Scientist: The site on flagellar FliJ protein is a helical surface crowded with charges of both signs, with a few aromatic and aliphatic side chains between them. How does a 65-residue minibinder grip something so polar?

The target sequence: MADLDPLIRFRKHTVDEKQKILSQLYRDAENLERQRQAIIDKMEREKKLAEEMNAPEALTYLGRYLEGARKKVKIYDAAIKKIEIRIVAAQEDIREAFAEQKKVEITQANRKAEEKKARDHKDDQEMDDIALDGFRRKKDE

The starting binder: MSLKEILDALQEQFLKVQDELNEAVKKAKGGARELAIASRRFLLAFLELIQKVSDMVDEEEKRKQ

Backbone model:
């Protein structure tokens, strides 16, 4: 049976690449959340300003502004929800890749342990044979 | 328990914590939600570090063989 070390390295690389994908998804979600919050913060500032002015023209402007801003927030909400779905899927991919990595590593470790036991037994027998041969030669005068 | 087994167990536990953080993001609002989002990023960085340390342990064991 062939050595599993190359497969182990491939699977570790796969886990690492999936972790990088997940890291980018987290960054994208964080950026979208900040942009969404900035819109909400500006909506509050515009609302306070229009209320302080208490003029018909300011209230009409506020209504148009809030309608547009709410539509933008909904777009960010939808994009964030899509990224959250991808985050969950990427986390599941990492769990699967990690589980497969561990299965291969455990299989290889068990095989190496059995091979070491066989080598140690063979080495012990070869050493006994050498010592016995040397003893027999000394007895022959 | 070997260092490698400890690192593997820690990776498994941190993946479970990520599930809890995802639920917190869904339920929390305002600053608590932002904290949960940032915490997911930090937890992933910790998982990446643990993987690198585990790889270093594996490489050192190969050199001794």
């Amino acid at each position: 049976m062939a050595d599993l070390d190359p497969l182990i390295r491939f699977r570790k690389h796969t886990v690492d690449e999936k972790q990088k994908i997940l890291s980018q998804l987290y960054r994208d979600a964080e950026n979208l959340e900040r942009q969404r919050q900035a819109i909400i913060d500006k909506m509050e500032r515009e609302k306070k300003l229009a209320e302080e002015m208490n003029a018909p023209e300011a209230l009409t402007y506020l209504g148009r502004y809030l309608e547009g801003a709410r539509k933008k927030v909904k777009i960010y909400d939808a994009a964030i929800k899509k990224i959250e779905i991808r985050i969950v899927a990427a986390q599941e991919d990492i769990r699967e890749a990690f589980a497969e990595q561990k299965k291969v590593e455990i299989t290889q470790a068990n095989r190496k342990a059995e091979e070491k036991k066989a080598r140690d037994h063979k080495d012990d027998q070869e050493m006994d044979d050498i010592a016995l041969d040397g003893f027999r030669r000394k007895k022959d005068e | 328990m070997s260092l490698k087994e400890i690192l593997d167990a820690l990776q498994e536990q941190f993946l479970k914590v990520q599930d809890e953080l995802n639920e917190a993001v869904k339920k929390a609002k305002g600053g608590a939600r932002e904290l949960a989002i940032a915490s997911r990023r930090f937890l992933l960085a910790f998982l990446e570090l643990i993987q690198k340390v585990s790889d270093m342990v594996d490489e050192e064991e190969k050199r001794k063989q």

Colleague: It has to pair charges locally while covering the nonpolar patches, and this binder brings two helices to the job. Every structure and outcome here is a prediction, with no binding measurement behind it. Each round is compared with the parent, the best design so far.

Scientist: What does D8E do, in helix 1?

Colleague: Predicted affinity decreases sharply. Binder D8 lies against target K102 and forms a salt bridge with it, close to target E105. Glutamate keeps the charge but reaches farther, which may fit poorly between those opposite charges. The variant has no reliable pose to confirm that.

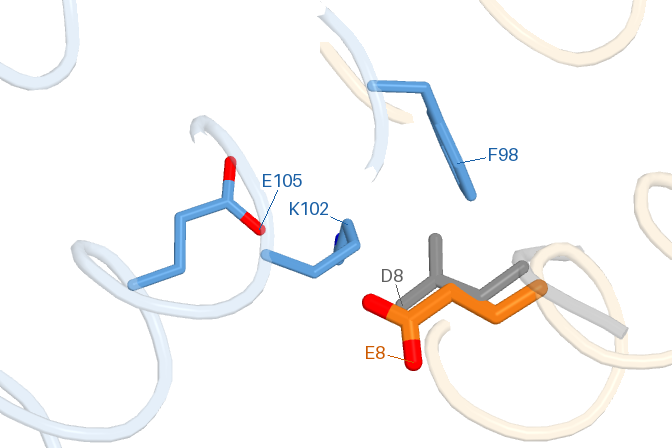
D8E is laid onto the parent's pose near target F98, K102 and E105, with the old side chain gray, the new one orange and target residues blue. In every panel, a dashed line is a polar contact in that particular model; some don't hold up in repeat predictions, and the text doesn't count them.

Scientist: And N22G/I37N/R41E?

Colleague: That is a much poorer predicted binder, and its placement is uncertain. In the parent, N22 hydrogen-bonds to target Q91, while I37 and R41 rest on target E30. Glycine may loosen the helix, asparagine gives up nonpolar surface, and glutamate could repel E30.

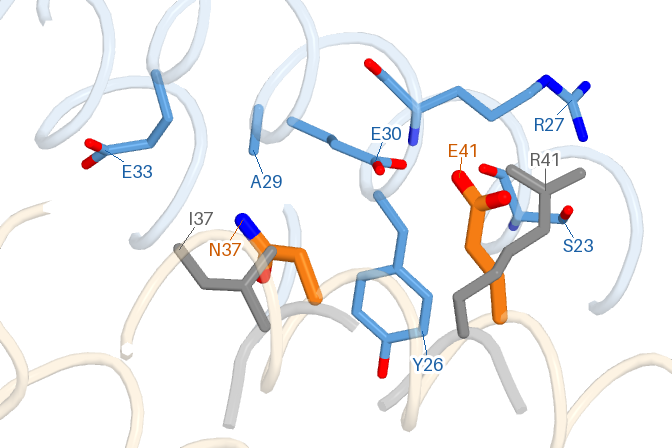
R41E and I37N are shown with target Y26, R27, E30 and E33.

Scientist: How about I37V/K62Q?

Colleague: The pair is predicted to be strongly deleterious. Valine trims a side chain that touches target E30 and E33, while glutamine removes a positive charge near target R9. Lost packing may outweigh any eased repulsion, though no dependable pose emerges.

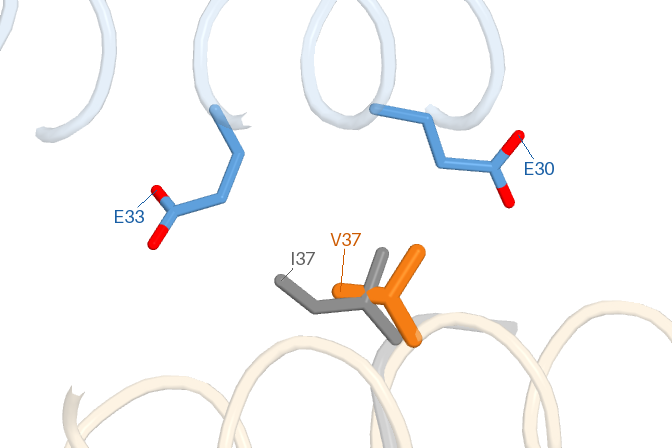
I37V is laid onto the parent's pose beside target E30 and E33.

Scientist: What comes of L15P/R40K/K62R?

Colleague: By the model, it is far less likely to bind, and its contacts are unresolved. The parent's L15 sits against target R95, and its R40 lies on target Y26 while pairing with E84. Helix-breaking proline is a natural suspect, but lysine also lacks arginine's flat guanidinium group. K62R keeps the positive charge that lies near target R9.

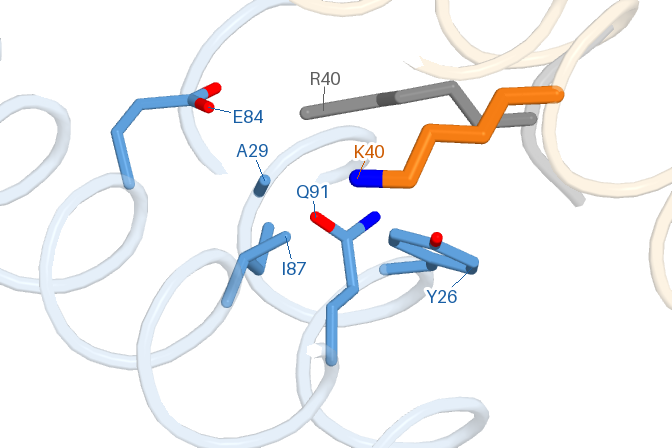
R40K is overlaid on the parent's pose among target Y26, E84 and I87.

Scientist: And L15Q/N22E/R33Q?

Colleague: The modelled interaction gets much weaker, with no settled pose. Binder R33 gives up the charge that pairs with target E33, the leucine against target R95 turns polar, and the hydrogen-bond partner of target Q91 turns acidic. Any of these could contribute.

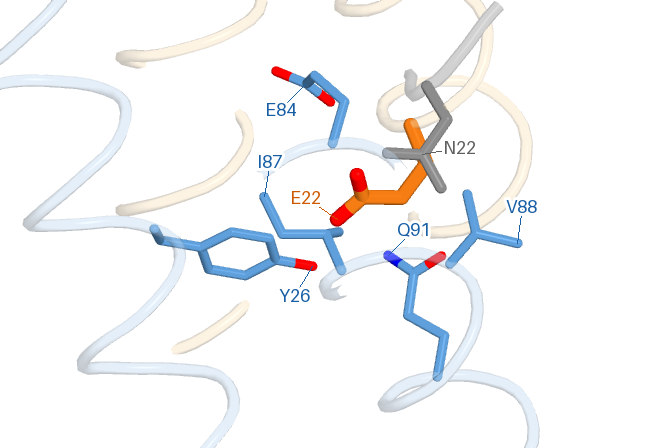
N22E is laid onto the parent's pose near target E84, V88 and Q91.

Scientist: What about D55A/D58N, late in helix 2?

Colleague: Predicted affinity decreases steeply. Both aspartates form salt bridges with target K12, and neither replacement is charged. Losing that attraction probably costs more than relieving binder D58's repulsion of target E105, although the variant cannot be placed reliably.

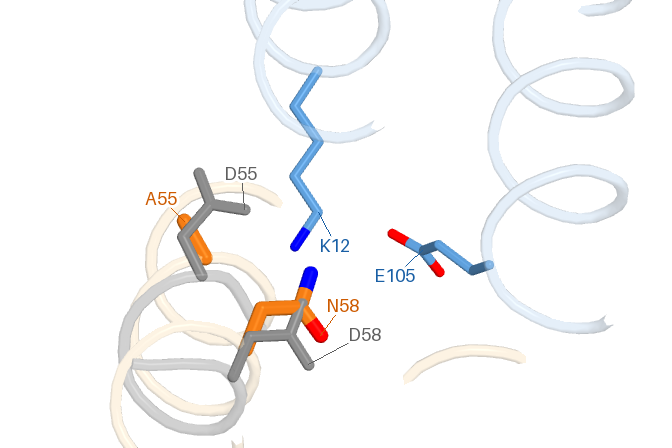
D58N and D55A are overlaid on the parent's pose with target K12 and E105.

Scientist: How does R40E/Q51E/D58P fare?

Colleague: It is a far poorer predicted binder, without a trustworthy pose. R40E reverses the charge facing target E84, while D58P removes a partner of target K12 and may distort the helix. Binder Q51 only grazes the target, so its part is unclear.

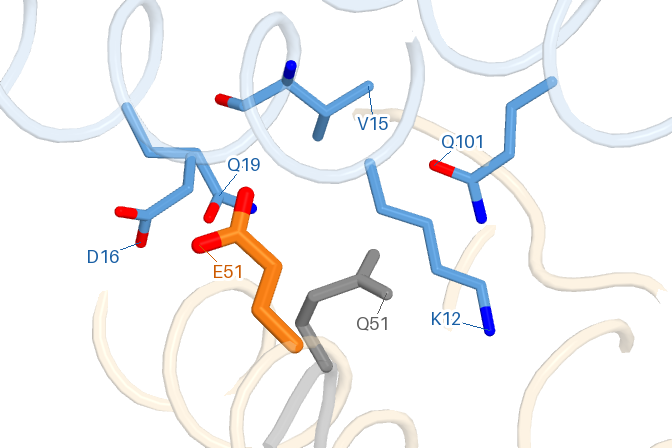
Q51E is laid onto the parent's pose near target K12, V15, Q19 and Q101.

Scientist: What does A9I do?

Colleague: Predicted affinity increases greatly, and this becomes the parent. Neither side chain makes steady contact with the target, so direct contacts don't explain it. Elsewhere, binder R40 gains packing against target I87 and binder Q51 hydrogen-bonds to target Q19, while early helix 1 loses some contacts. Isoleucine perhaps alters how the helices settle.

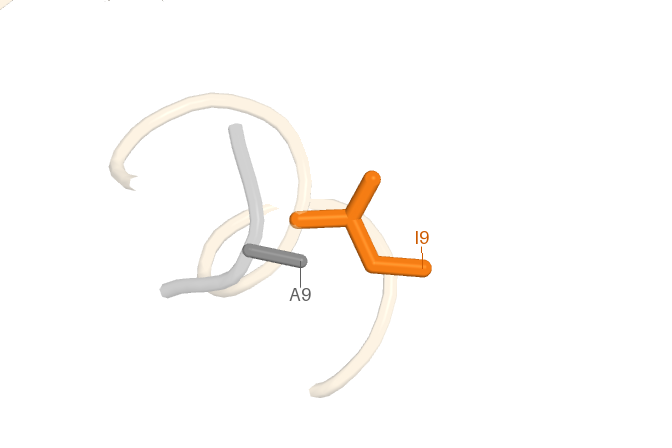
A9I is shown with no target residue close enough to draw.

Scientist: On that parent, what about N22F?

Colleague: It is predicted to be deleterious. The hydrogen bond to target Q91 gives way to ring packing against target E84, I87 and V88, while binder R33 and I37 lose their packing on target E33. The added bulk may shift helix 2.

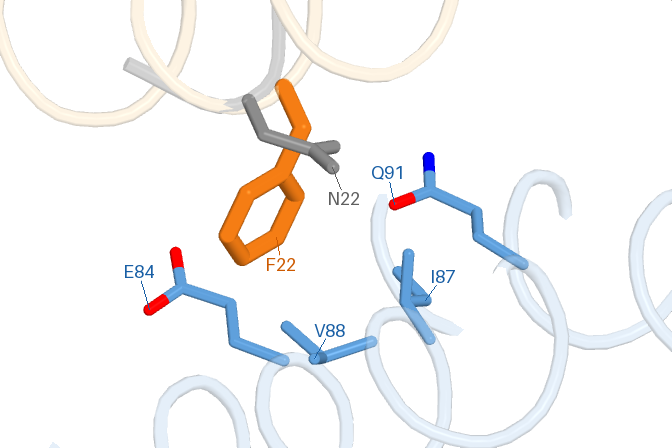
N22F is shown among target E84, I87, V88 and Q91.

Scientist: And R40Y/D55L?

Colleague: Binding becomes much less likely, by the model, and no clear pose remains. Neither replacement can keep the parent's salt bridges, from R40 to target E84 and from D55 to target K12. Nonpolar surface apparently fails to compensate.

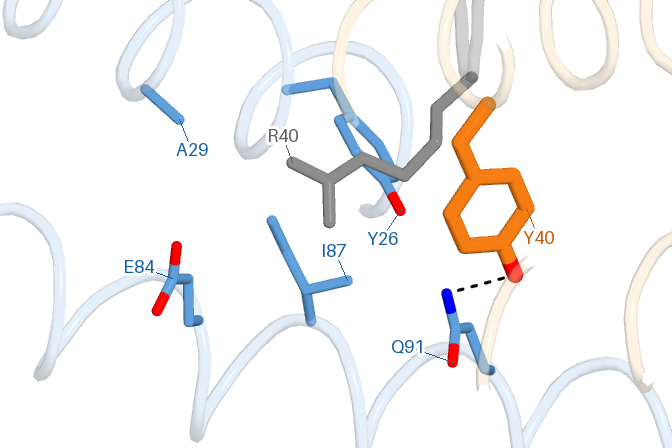
R40Y is shown with target Y26, E84 and I87.

Scientist: What happens with I37V/R41A/D55T?

Colleague: The modelled interaction gets far weaker. Valine keeps target A29 and E30 but loses E33. Alanine still touches target Y26 but drops the salt bridge to E30, and threonine merely brushes target K12 where aspartate pairs with it. These losses plausibly add up.

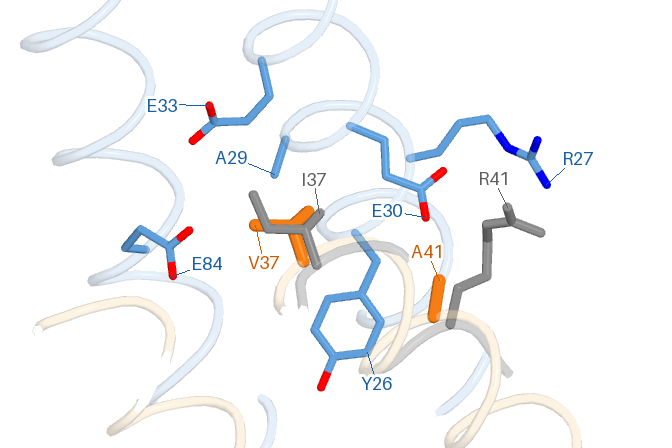
I37V and R41A are shown with target Y26, A29, E30 and E33.

Scientist: How about V25I?

Colleague: It is predicted to be neutral, so the parent stays. Valine only skims target E84, and isoleucine makes no lasting contact. Binder R40 loses its packing against target I87 at no evident cost.

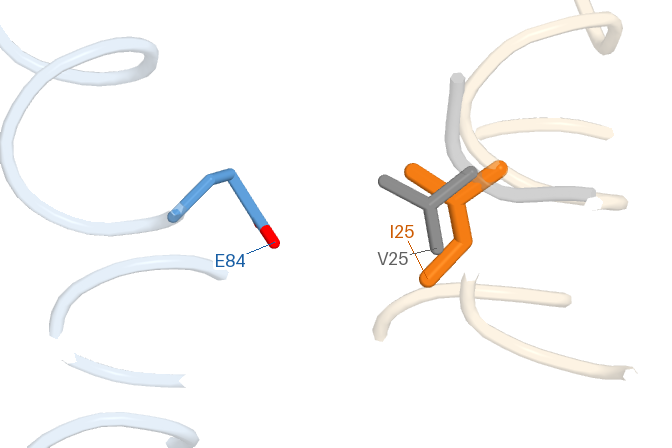
V25I is shown near target E84.

Scientist: And D19Q/E48Q/M56D?

Colleague: That is a much poorer predicted binder, with uncertain placement. D19Q removes the charge paired with target R95, whereas binder E48 hardly reaches the target. Binder M56 has no steady target contact, but aspartate there might destabilize the binder's own fold.

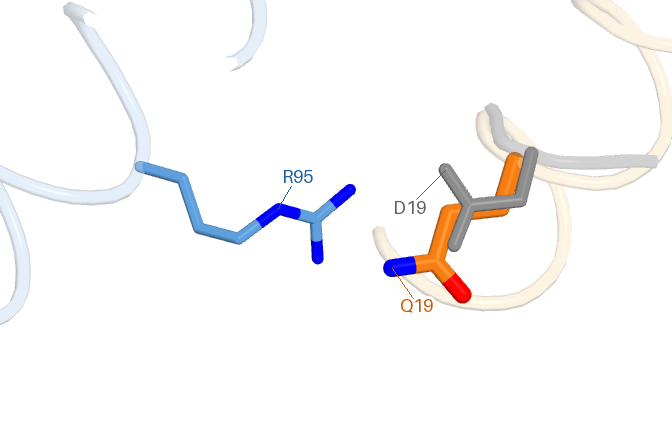
D19Q is laid onto the parent's pose beside target R95.

Scientist: What comes of K4N/D19Y/E48N?

Colleague: This is a better predicted binder, and all three substitutions carry forward. K4N removes a positive charge near target K102. Tyrosine trades the salt bridge with target R95 for packing on Q91 and a hydrogen bond to E92. Binder position 48 still just grazes target Q19. Eased repulsion may help, but no substitution is isolated.

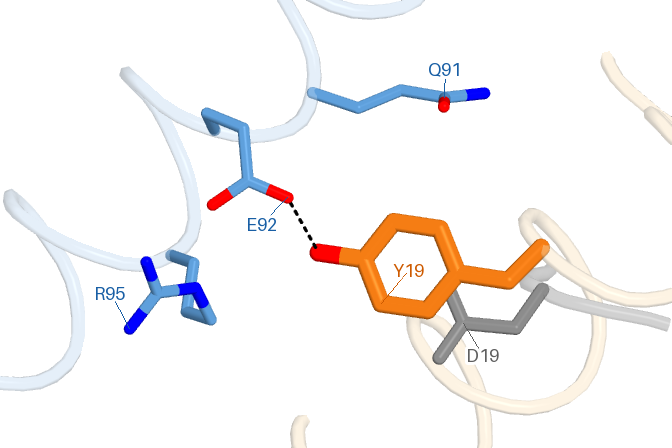
D19Y is shown with target Q91, E92 and R95.

Scientist: From there, how does Y19K/L47R/D55V fare?

Colleague: It is predicted to be highly deleterious. Arginine gains a hydrogen bond and packing with target Q19, and valine meets target K12, but lysine loses the tyrosine's contacts with target Q91 and E92. It may also be repelled by target R95. New contacts alone don't guarantee a gain.

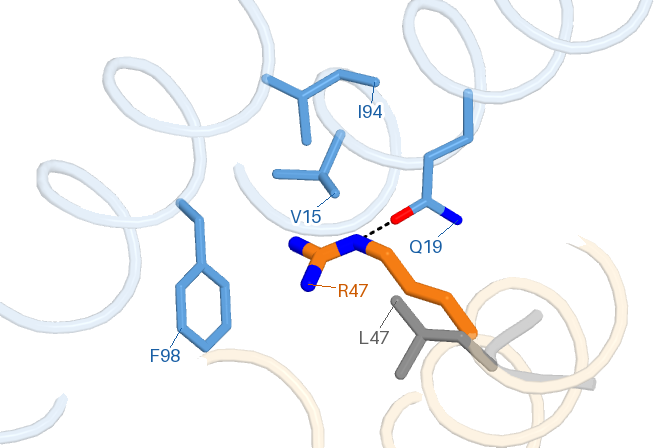
L47R is shown with target V15, Q19, I94 and F98.

Scientist: And Y19A/R41Q?

Colleague: Predicted affinity decreases greatly. Alanine loses the hold on target Q91 and E92. Glutamine stays against target Y26 and hydrogen-bonds to S23, but gives up arginine's salt bridge with E30. Either helix could account for the loss.

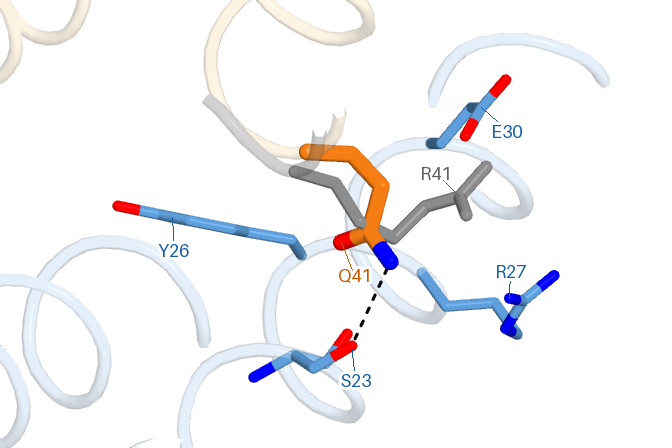
R41Q is shown with target S23, Y26, R27 and E30.

Scientist: What does V25Y do?

Colleague: The modelled interaction is about unchanged, and the parent is kept. Even tyrosine scarcely reaches target E84. Together with V25I, this suggests a peripheral position.

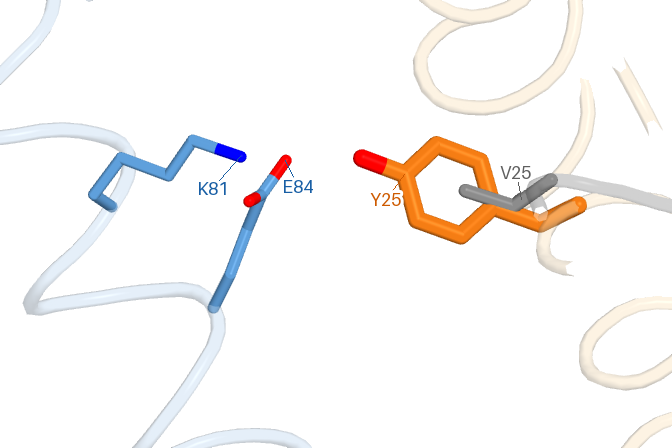
V25Y is shown near target K81 and E84, with the parent laid onto the new pose.

Scientist: How about Y19D/A36K?

Colleague: The modelled interaction gets stronger, and both substitutions are kept. Aspartate gives up the tyrosine's contacts and restores the salt bridge to target R95. Lysine pairs with target E84, where alanine has no steady contact, and binder Q11 gains a hydrogen bond to target Q19. Charge matching is a plausible cause, though the credit cannot be divided.

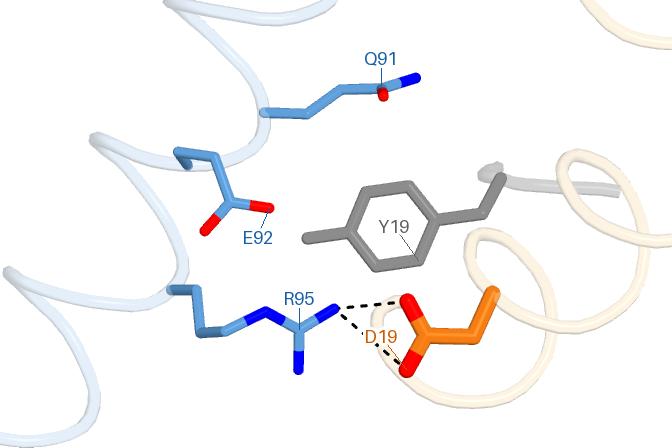
Y19D is shown with target Q91, E92 and R95.

Scientist: Which design comes out best overall?

Colleague: That one, a far better predicted binder than the start, carrying K4N/A9I/A36K/E48N.

Its sequence: MSLNEILDILQEQFLKVQDELNEAVKKAKGGARELKIASRRFLLAFLNLIQKVSDMVDEEEKRKQ

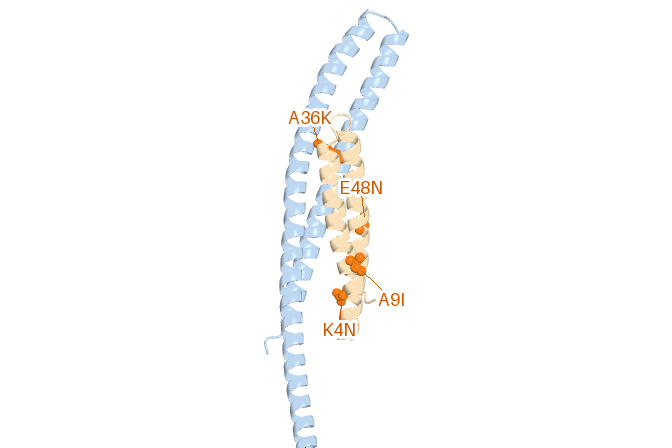
The whole final complex is shown with the target pale blue, the binder pale orange and side chains that differ from the start as orange spheres.

Scientist: So what does this target want from a binder?

Colleague: The predictions favor matched charges around nonpolar packing. On helix 2, basic R33, K36, R40 and R41 meet the target's acidic E30, E33, D77 and E84. Binder I37 rests on target E33, and leucines 43, 44 and 47 cover target Y26. On helix 1, acidic D8 and D19 pair with target K102 and R95, although tyrosine at 19 also appears in an improved design. Binder L15 covers target R95 and F98, and the small, polar N22 hydrogen-bonds to target Q91. Away from direct contact, isoleucine is favored at binder position 9, while 25 tolerates larger side chains.

The predictions disfavor lengthening binder D8 or putting phenylalanine at 22. With less certainty, because those substitutions come in groups, they also disfavor prolines in the helices, shrinking I37, and stripping the positive charges that face the target's acidic patch.